# Designing a minibinder against a Bacteroidota metal-dependent hydrolase

The target was a metal-dependent hydrolase from Bacteroidota.

Target sequence: MTRFTTPIGEIAILHLGHASLLIQWEGKNIFIDPYSEVADYSLQPKADLILLTHHHYDHLDNKALVHIDSERTVYITSVEAAKSIHGANALKQGDSFNYEGIEIKAVYAYNIENRRDDGLPFHPRGEGNGYIMDFGGYIIYIAGDTEIIPEMRELGKIDLAFLPKNLPYTMSDEMFIKAVNLIKPAKVFPYHFFELDKESLMSKMPEGVVMITQ

Starting binder sequence: SPPTEEEKAEFFRRFAYYRKRLLEAFEILDSEAKRYGEPDADDLEVMREILEELKELIRTAPEVSQRAARVFQRFTALYEMYKAIYDRAEAAR

Predicted starting complex, target first:
């Protein structure tokens, strides 16, 4: 786990694999995009909060969710993903939800260039979310499945960004570096991959940005 | 009229029982799919039967638990996934 100090308490972050994260904060277990192919969720604690960026099977996975769901579990999802999660708090881009002092805002996540064989984008604009999680002034950006997009210019201060690096669905190396230069986070954590050339990508980081991995 | 505290307690006791059985049924189907490429037809039928029992419980008091509706929805989706795997395997025989 990697630990960070925030104004509202220490967070510990575990990259479970692909786009799946566990954030532990103040005795809470916060899961993002659980995917049973990259972790054994029967070995994970019960969730207090689950964030789902979108409805694709590698981000909304019922085989993972059956193990971590509890009576106290709060779900924050895209509108489309909420159709599969009774009682979820669906956020459209621009909407916010306050979870016990963490302010969570939905933002855009989509493809501009990368297309399916039928010519449709893998991730249409407006269908899925990224999330901004504000831990009392320590700002975490969960990009979700996205390419570099104009809306990234408007994110404001980002302390830690999780950016996807996975062709053909998300970002090439070039797109990833351009997104880092556009966002200028203090730290960037590449995710949403099965394999990554970490040394090559790290060598391309702009000055002032620290790439971290697990 | 709204359910009594005793009726809610009985609902949650029965819900906990069905949820446990559904989890066990799911684990069996998932193991069979991984090891043999398809679930067993009798084990699929067990899961379907438990889902019908949970559906009926929810119908009697639909506003008692948001989680019960969510659990039913989730295990229904899992059942449909394993049923589709079984049906494709049957068609290929």
């Amino acid at each position: 786990m990697t630990r960070f100090t925030t104004p509202i308490g220490e967070i510990a972050i575990l990259h479970l694999g692909h786009a799946s994260l566990l954030i532990q904060w103040e005795g809470k277990n916060i899961f993002i995009d659980p995917y049973s192919e990259v972790a054994d969720y029967s070995l994970q604690p019960k969730a207090d909060l689950i964030l789902l960026t979108h409805h694709h099977y590698d981000h909304l996975d019922n085989k993972a969710l059956v193990h971590i769901d509890s009576e106290r579990t709060v779900y924050i999802t895209s509108v489309e993903a909420a159709k599969s999660i009774h009682g979820a708090n669906a956020l459209k881009q621009g909407d916010s939800f306050n979870y016990e002092g963490i302010e969570i805002k939905a933002v855009y996540a989509y493809n501009i260039e990368n297309r399916r064989d039928d010519g449709l984008p893998f991730h249409p604009r407006g269908e899925g979310n990224g999330y901004i999680m504000d831990f009392g002034g320590y700002i975490i950006y969960i990009a979700g499945d996205t390419e570099i997009i104009p809306e990234m210019r408007e994110l404001g201060k980002i302390d830690l960004a999780f950016l996807p690096k996975n062709l053909p669905y998300t970002m090439s190396d070039e797109m990833f570096i351009k997104a880092v230069n556009l966002i200028k986070p203090a730290k960037v954590f590449p995710y949403h991959f099965f394999e990554l050339d970490k040394e090559s990508l790290m060598s391309k980081m702009p000055e002032g940005v620290v790439m971290i991995t697990q | 009229s709204p359910p009594t505290e005793e009726e809610k307690a009985e609902f949650f006791r029965r819900f906990a029982y069905y949820r446990k059985r559904l989890l066990e049924a799911f684990e069996i189907l998932d193991s069979e799919a991984k090891r043999y490429g398809e679930p067993d037809a009798d084990d699929l039928e067990v899961m379907r039967e438990i889902l019908e029992e949970l559906k009926e419980l929810i119908r009697t008091a639909p506003e008692v638990s948001q989680r019960a509706a969510r659990v039913f929805q989730r295990f229904t989706a899992l059942y449909e996934m394993y049923k589709a795997i079984y049906d494709r395997a049957e068609a290929a025989r």

All structures and binding effects described here were computed, and they remain estimates until confirmed by experiment.

## Around target V66

The first design carried L23F, in binder helix 1, and was a poorer predicted binder than its parent sequence, the starting binder. L23 had packed against target V66, and the phenylalanine also reached H67. Meanwhile, binder R67 lost its contacts with target D69 and S70, suggesting that the bulkier ring shifted the fit elsewhere.

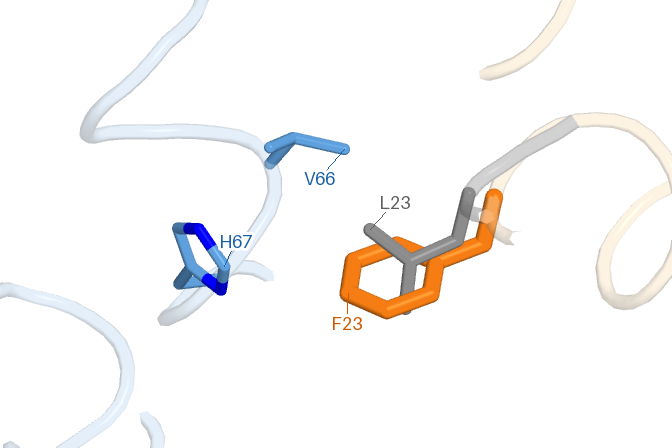
Binder L23F beside target V66 and H67, with the old side chain gray, the new one orange and target residues blue. Only one of the repeated predictions is pictured each time, with dashes for its possible hydrogen bonds; only those that persist from model to model count as bonds in the text.

With R74E, in helix 3, the modelled interface deteriorated sharply. R74 had lain against target N62, L65 and V66, hydrogen-bonded to N62 and Y75, and formed a salt bridge with D69. The mutant could not be placed reliably on the target, plausibly because glutamate brought negative charge close to D69 and a partly hydrophobic surface.

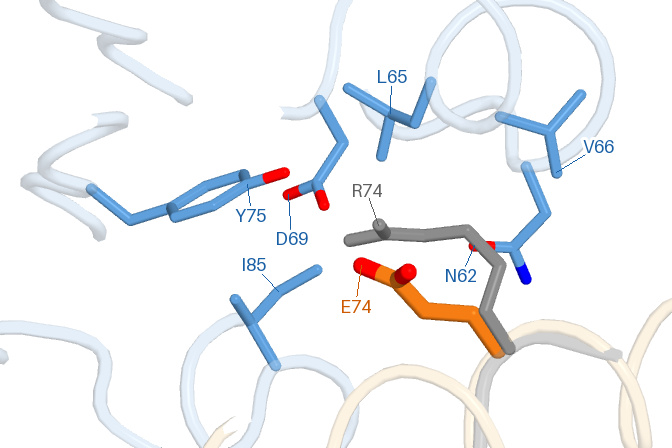
R74E, overlaid on the parent pose, with target N62, L65, V66, D69 and Y75.

## The target's D69–E71 loop and its surroundings

F15N/S65R, in helix 1 and a binder loop respectively, gave a poorer predicted binder. Both original residues had only grazed target E71. N15 now hydrogen-bonded to it, but R65 found no lasting partner, and binder R67 again lost its hold on target D69 and S70. New hydrogen bonds apparently did not make up for what was disturbed.

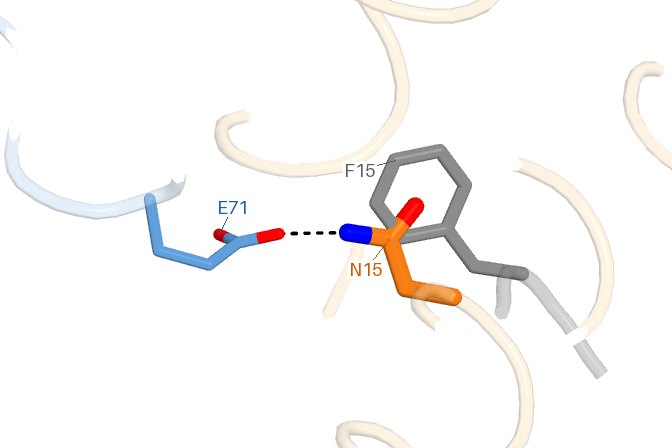
F15N beside target E71.

The modelled interface deteriorated severely under L23R/R70E, and no dependable pose emerged. In helix 3, R70 had formed a salt bridge with target D69, hydrogen-bonded to the S70 backbone and rested on Y75. Glutamate there could repel D69, while arginine at position 23 put a charge where leucine had met target V66. Either could have been responsible.

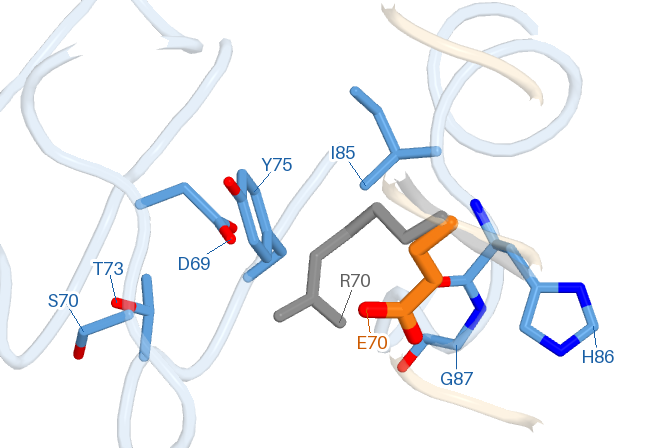
R70E, overlaid on the parent pose, with target D69, S70, Y75 and H86.

E27I, in helix 1, made a poorer predicted binder. E27 had only brushed target H67, and isoleucine made no consistent contact. Binder L78 also lost its packing against target K63, though these small changes did not clearly explain the result.

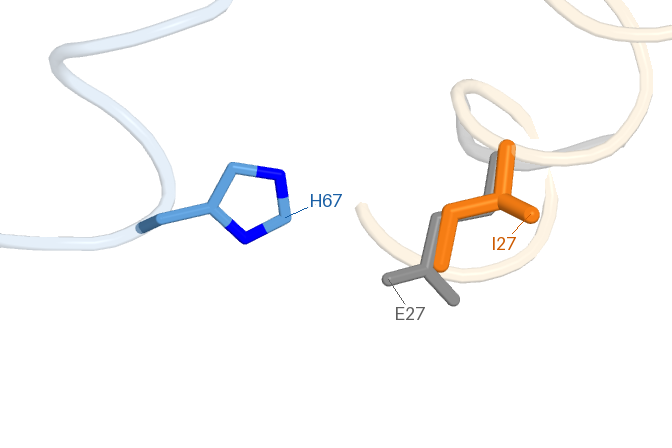
E27I near target H67.

R67H/A77Q, both in helix 3, left the modelled interface about as good as before. Histidine replaced the salt bridge to target D69 with a hydrogen bond and kept the packing on S70 and E71. Where A77 had hardly reached the target, glutamine hydrogen-bonded to N62 and the S84 backbone. Binder Q66 and Q73 lost some contacts, so gains and losses may have cancelled.

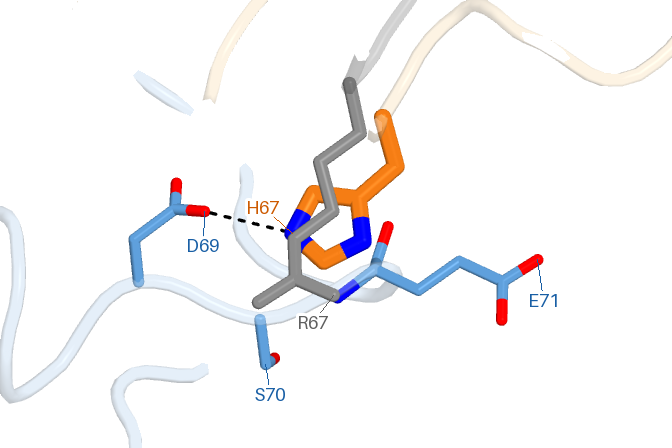
R67H beside target D69, S70 and E71.

With R67Q/A69H, also in helix 3, the modelled interface improved. Glutamine gave up arginine's salt bridge but hydrogen-bonded to both the side chain and backbone of target D69, still lying against S70 and E71. Histidine offered target H86 a larger packing surface than alanine had. Binder S65 also gained a hydrogen bond to target E71, and binder R70 reached H86. This design became the parent sequence, although it could not show which mutation mattered more.

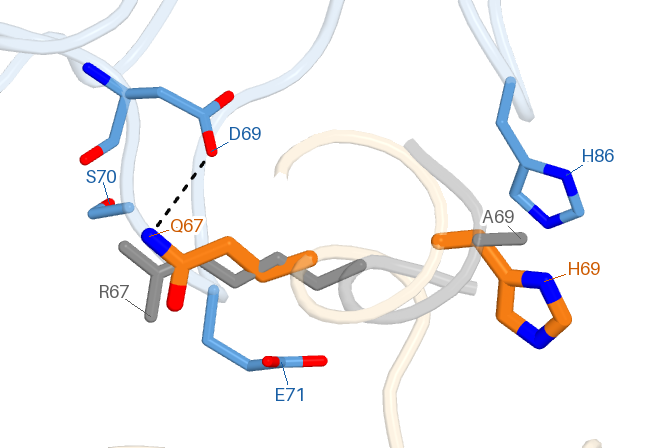
R67Q and A69H with target D69, S70, E71 and H86.

## The target's N62–H67 helix and H86

F26A/R74K was a much poorer predicted binder than the new parent sequence. In helix 1, alanine lost the packing that F26 had made on target K63 and V66. Lysine at position 74 still touched target N62, L65 and V66, but lacked arginine's salt bridge to D69 and hydrogen bond to Y75. It may have left a charge poorly paired, although its effect could not be separated from the loss of the ring.

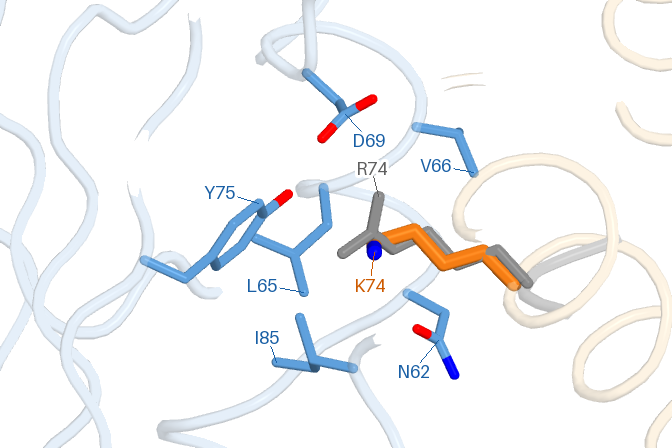
R74K with target N62, L65, V66, D69 and Y75.

E27I was tried again on this parent sequence, and the modelled interface deteriorated once more. The faint contact with target H67 disappeared and no other contact changed, leaving the cause unclear.

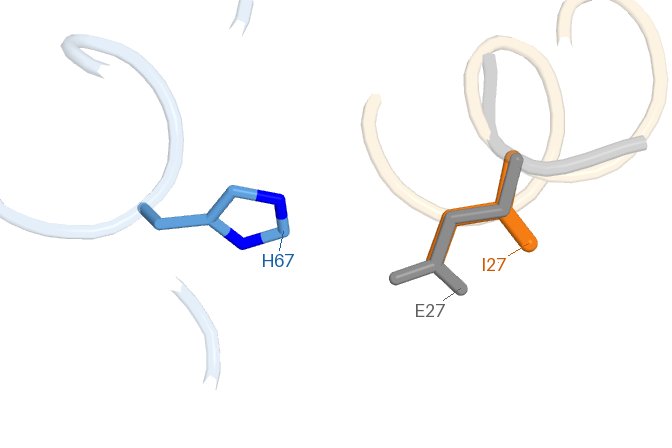
E27I near target H67, in the R67Q/A69H background.

H69Q yielded a poorer predicted binder. Glutamine still packed on target H86, but binder S65 lost its hydrogen bond to target E71, and binder Q67 lost contacts with D69 and S70. This single mutation suggested that the histidine ring helped seat neighbouring residues against the target loop.

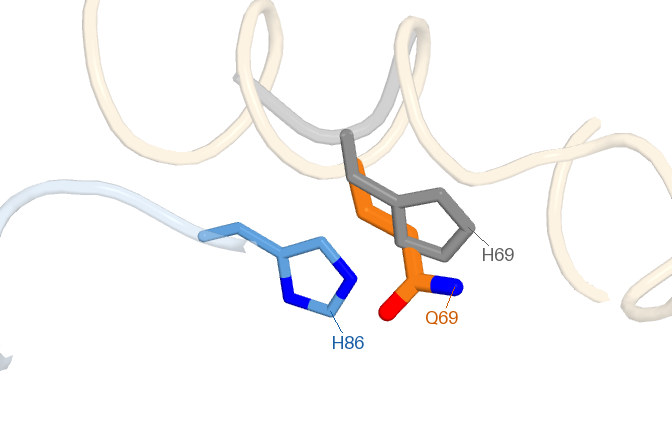
H69Q beside target H86.

E27D made no appreciable difference to the modelled interface. The shorter aspartate no longer grazed target H67, so losing that contact was unlikely to explain the isoleucine result. The parent sequence was retained.

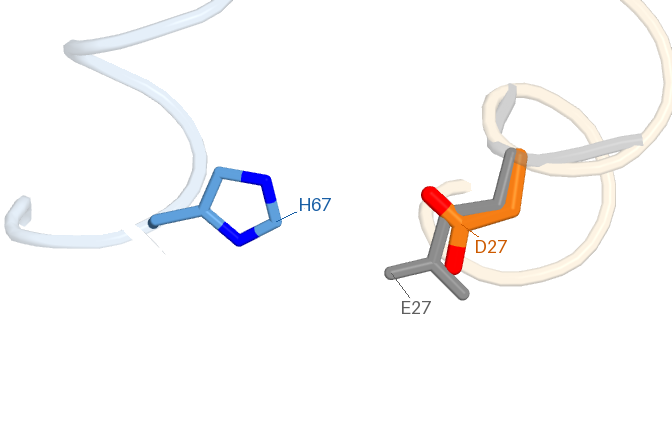
E27D near target H67.

R74M produced a better predicted binder. Methionine gave up the salt bridge to target D69 and the hydrogen bond to Y75, yet packed against N62, L65, V66 and D69, while binder L78 regained contact with target K63. Taken with the glutamate and lysine designs, this suggested a site that favored a flexible nonpolar chain and tolerated charge when it was well paired, as arginine's had been. R74M joined R67Q/A69H in the parent sequence.

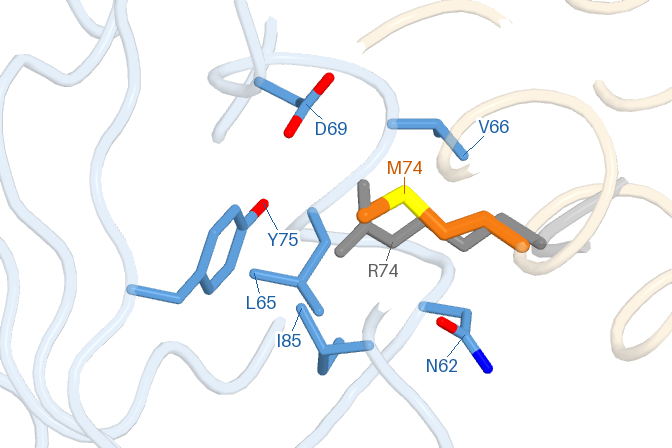
R74M with target N62, L65, V66, D69 and Y75.

## The faces of binder helices 1 and 3

Against this parent sequence, E27M/R70E was a far poorer predicted binder, with no reliable placement on the target. E27 had been marginal, whereas R70 had engaged target D69, S70, Y75 and H86. As in the earlier R70E design, repulsion from D69 was a plausible cause, but a second mutation was again present.

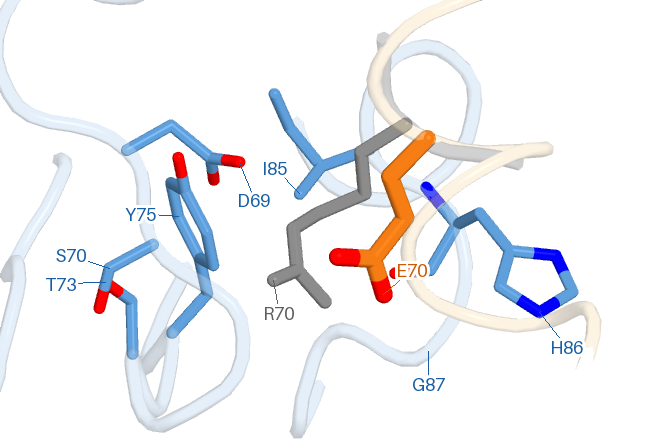
R70E, overlaid on the parent pose, with target D69, S70, Y75 and H86.

The modelled interface held roughly steady with E27M/A77S. Methionine, like glutamate, only skimmed target H67, and serine added a hydrogen bond to target N62 that alanine could not make. Such a bond may do little more than replace one to water. Since E27M was tolerated here, R70E became the likelier cause of the preceding result.

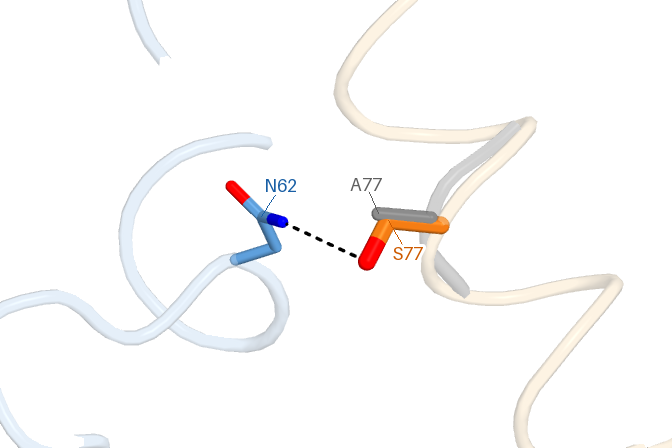
A77S beside target N62.

F26E/Q73M was neither a better nor a poorer predicted binder. Glutamate lost F26's packing and barely reached target K63. In helix 3, methionine traded Q73's hydrogen bonds to the backbone of target K83 and H86 for packing across S84, I85 and H86. Either both mutations were tolerated or one offset the other, so F26 was not indispensable in this setting.

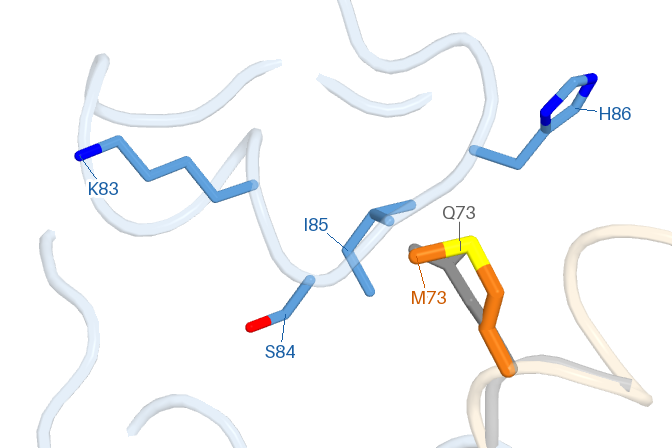
Q73M with target K83, S84, I85 and H86.

F12M/Q67R also left the modelled interface essentially level. Position 12, in helix 1, stayed at the fringe of target E71. Arginine restored the salt bridge to target D69 but approached the like-charged K46, and hydrogen bonds to E71 were lost. Position 67 therefore seemed to accept either residue, hinting that A69H had contributed more to the earlier gain.

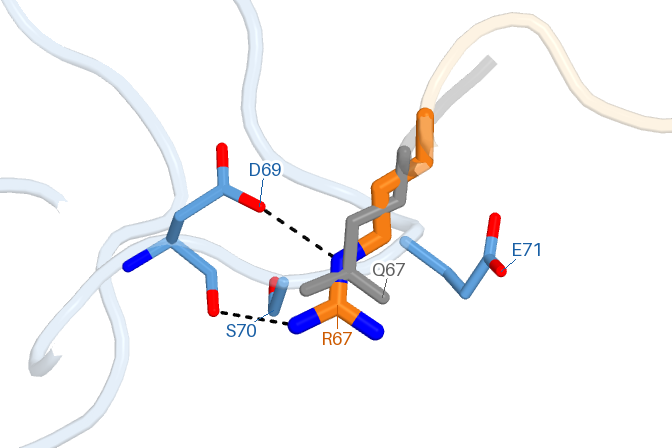
Q67R beside target D69, S70 and E71.

With F26L/R70M, the modelled interface deteriorated greatly. Leucine only grazed target K63 and V66, where phenylalanine had packed. Methionine lay against target Y75, I85 and H86 but lost R70's salt bridge to D69 and hydrogen bond to the S70 backbone. Because an earlier design had tolerated losing F26, those polar contacts were the likelier cause, though neither mutation was tested alone.

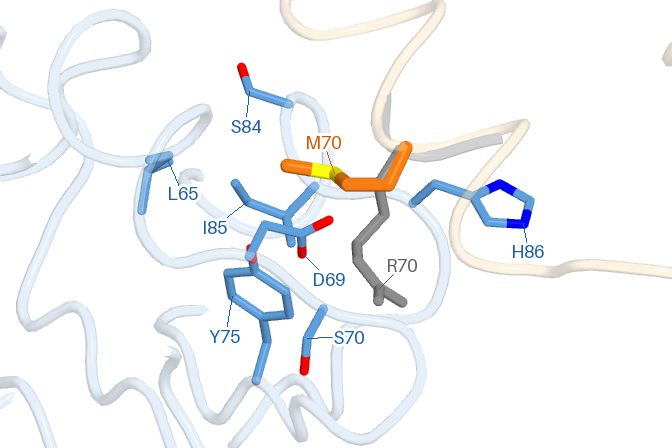
R70M with target D69, S70, Y75, I85 and H86.

## What the target wants from a binder

The best design overall was R67Q/A69H/R74M, a far better predicted binder than the starting sequence, with a confidently modelled interface.

Final binder sequence: SPPTEEEKAEFFRRFAYYRKRLLEAFEILDSEAKRYGEPDADDLEVMREILEELKELIRTAPEVSQQAHRVFQMFTALYEMYKAIYDRAEAAR

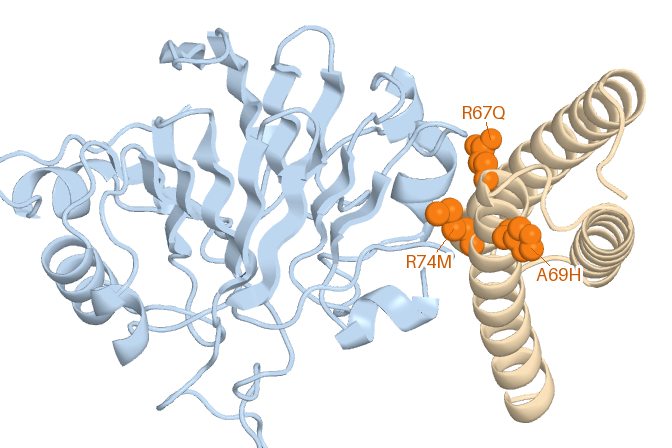
The final complex, with the target pale blue, the binder pale orange and the side chains that differ from the start as orange spheres.

The predictions favored an interface carried mainly by binder helix 3. Position 74 did best with methionine against target N62, L65 and V66. Position 70 appeared to need arginine, pairing with target D69 and the S70 backbone, since every design that replaced it fared much worse. Position 69 favored histidine against target H86, while position 67 accepted glutamine, arginine or histidine, all able to donate hydrogen bonds to the target's D69–E71 loop.

Around this core, binder F26, F75, L78 and M81 supplied nonpolar packing on the target helix, D30 paired with target K63, and Q73 bonded to the target's K83 and H86 backbone. Positions 26 and 73 showed some latitude when changed together.

The predictions argued against acidic residues at binder positions 70 and 74, phenylalanine at 23, isoleucine at 27 and glutamine at 69. Designs that added hydrogen bonds from peripheral positions 15 and 77 brought no predicted gain.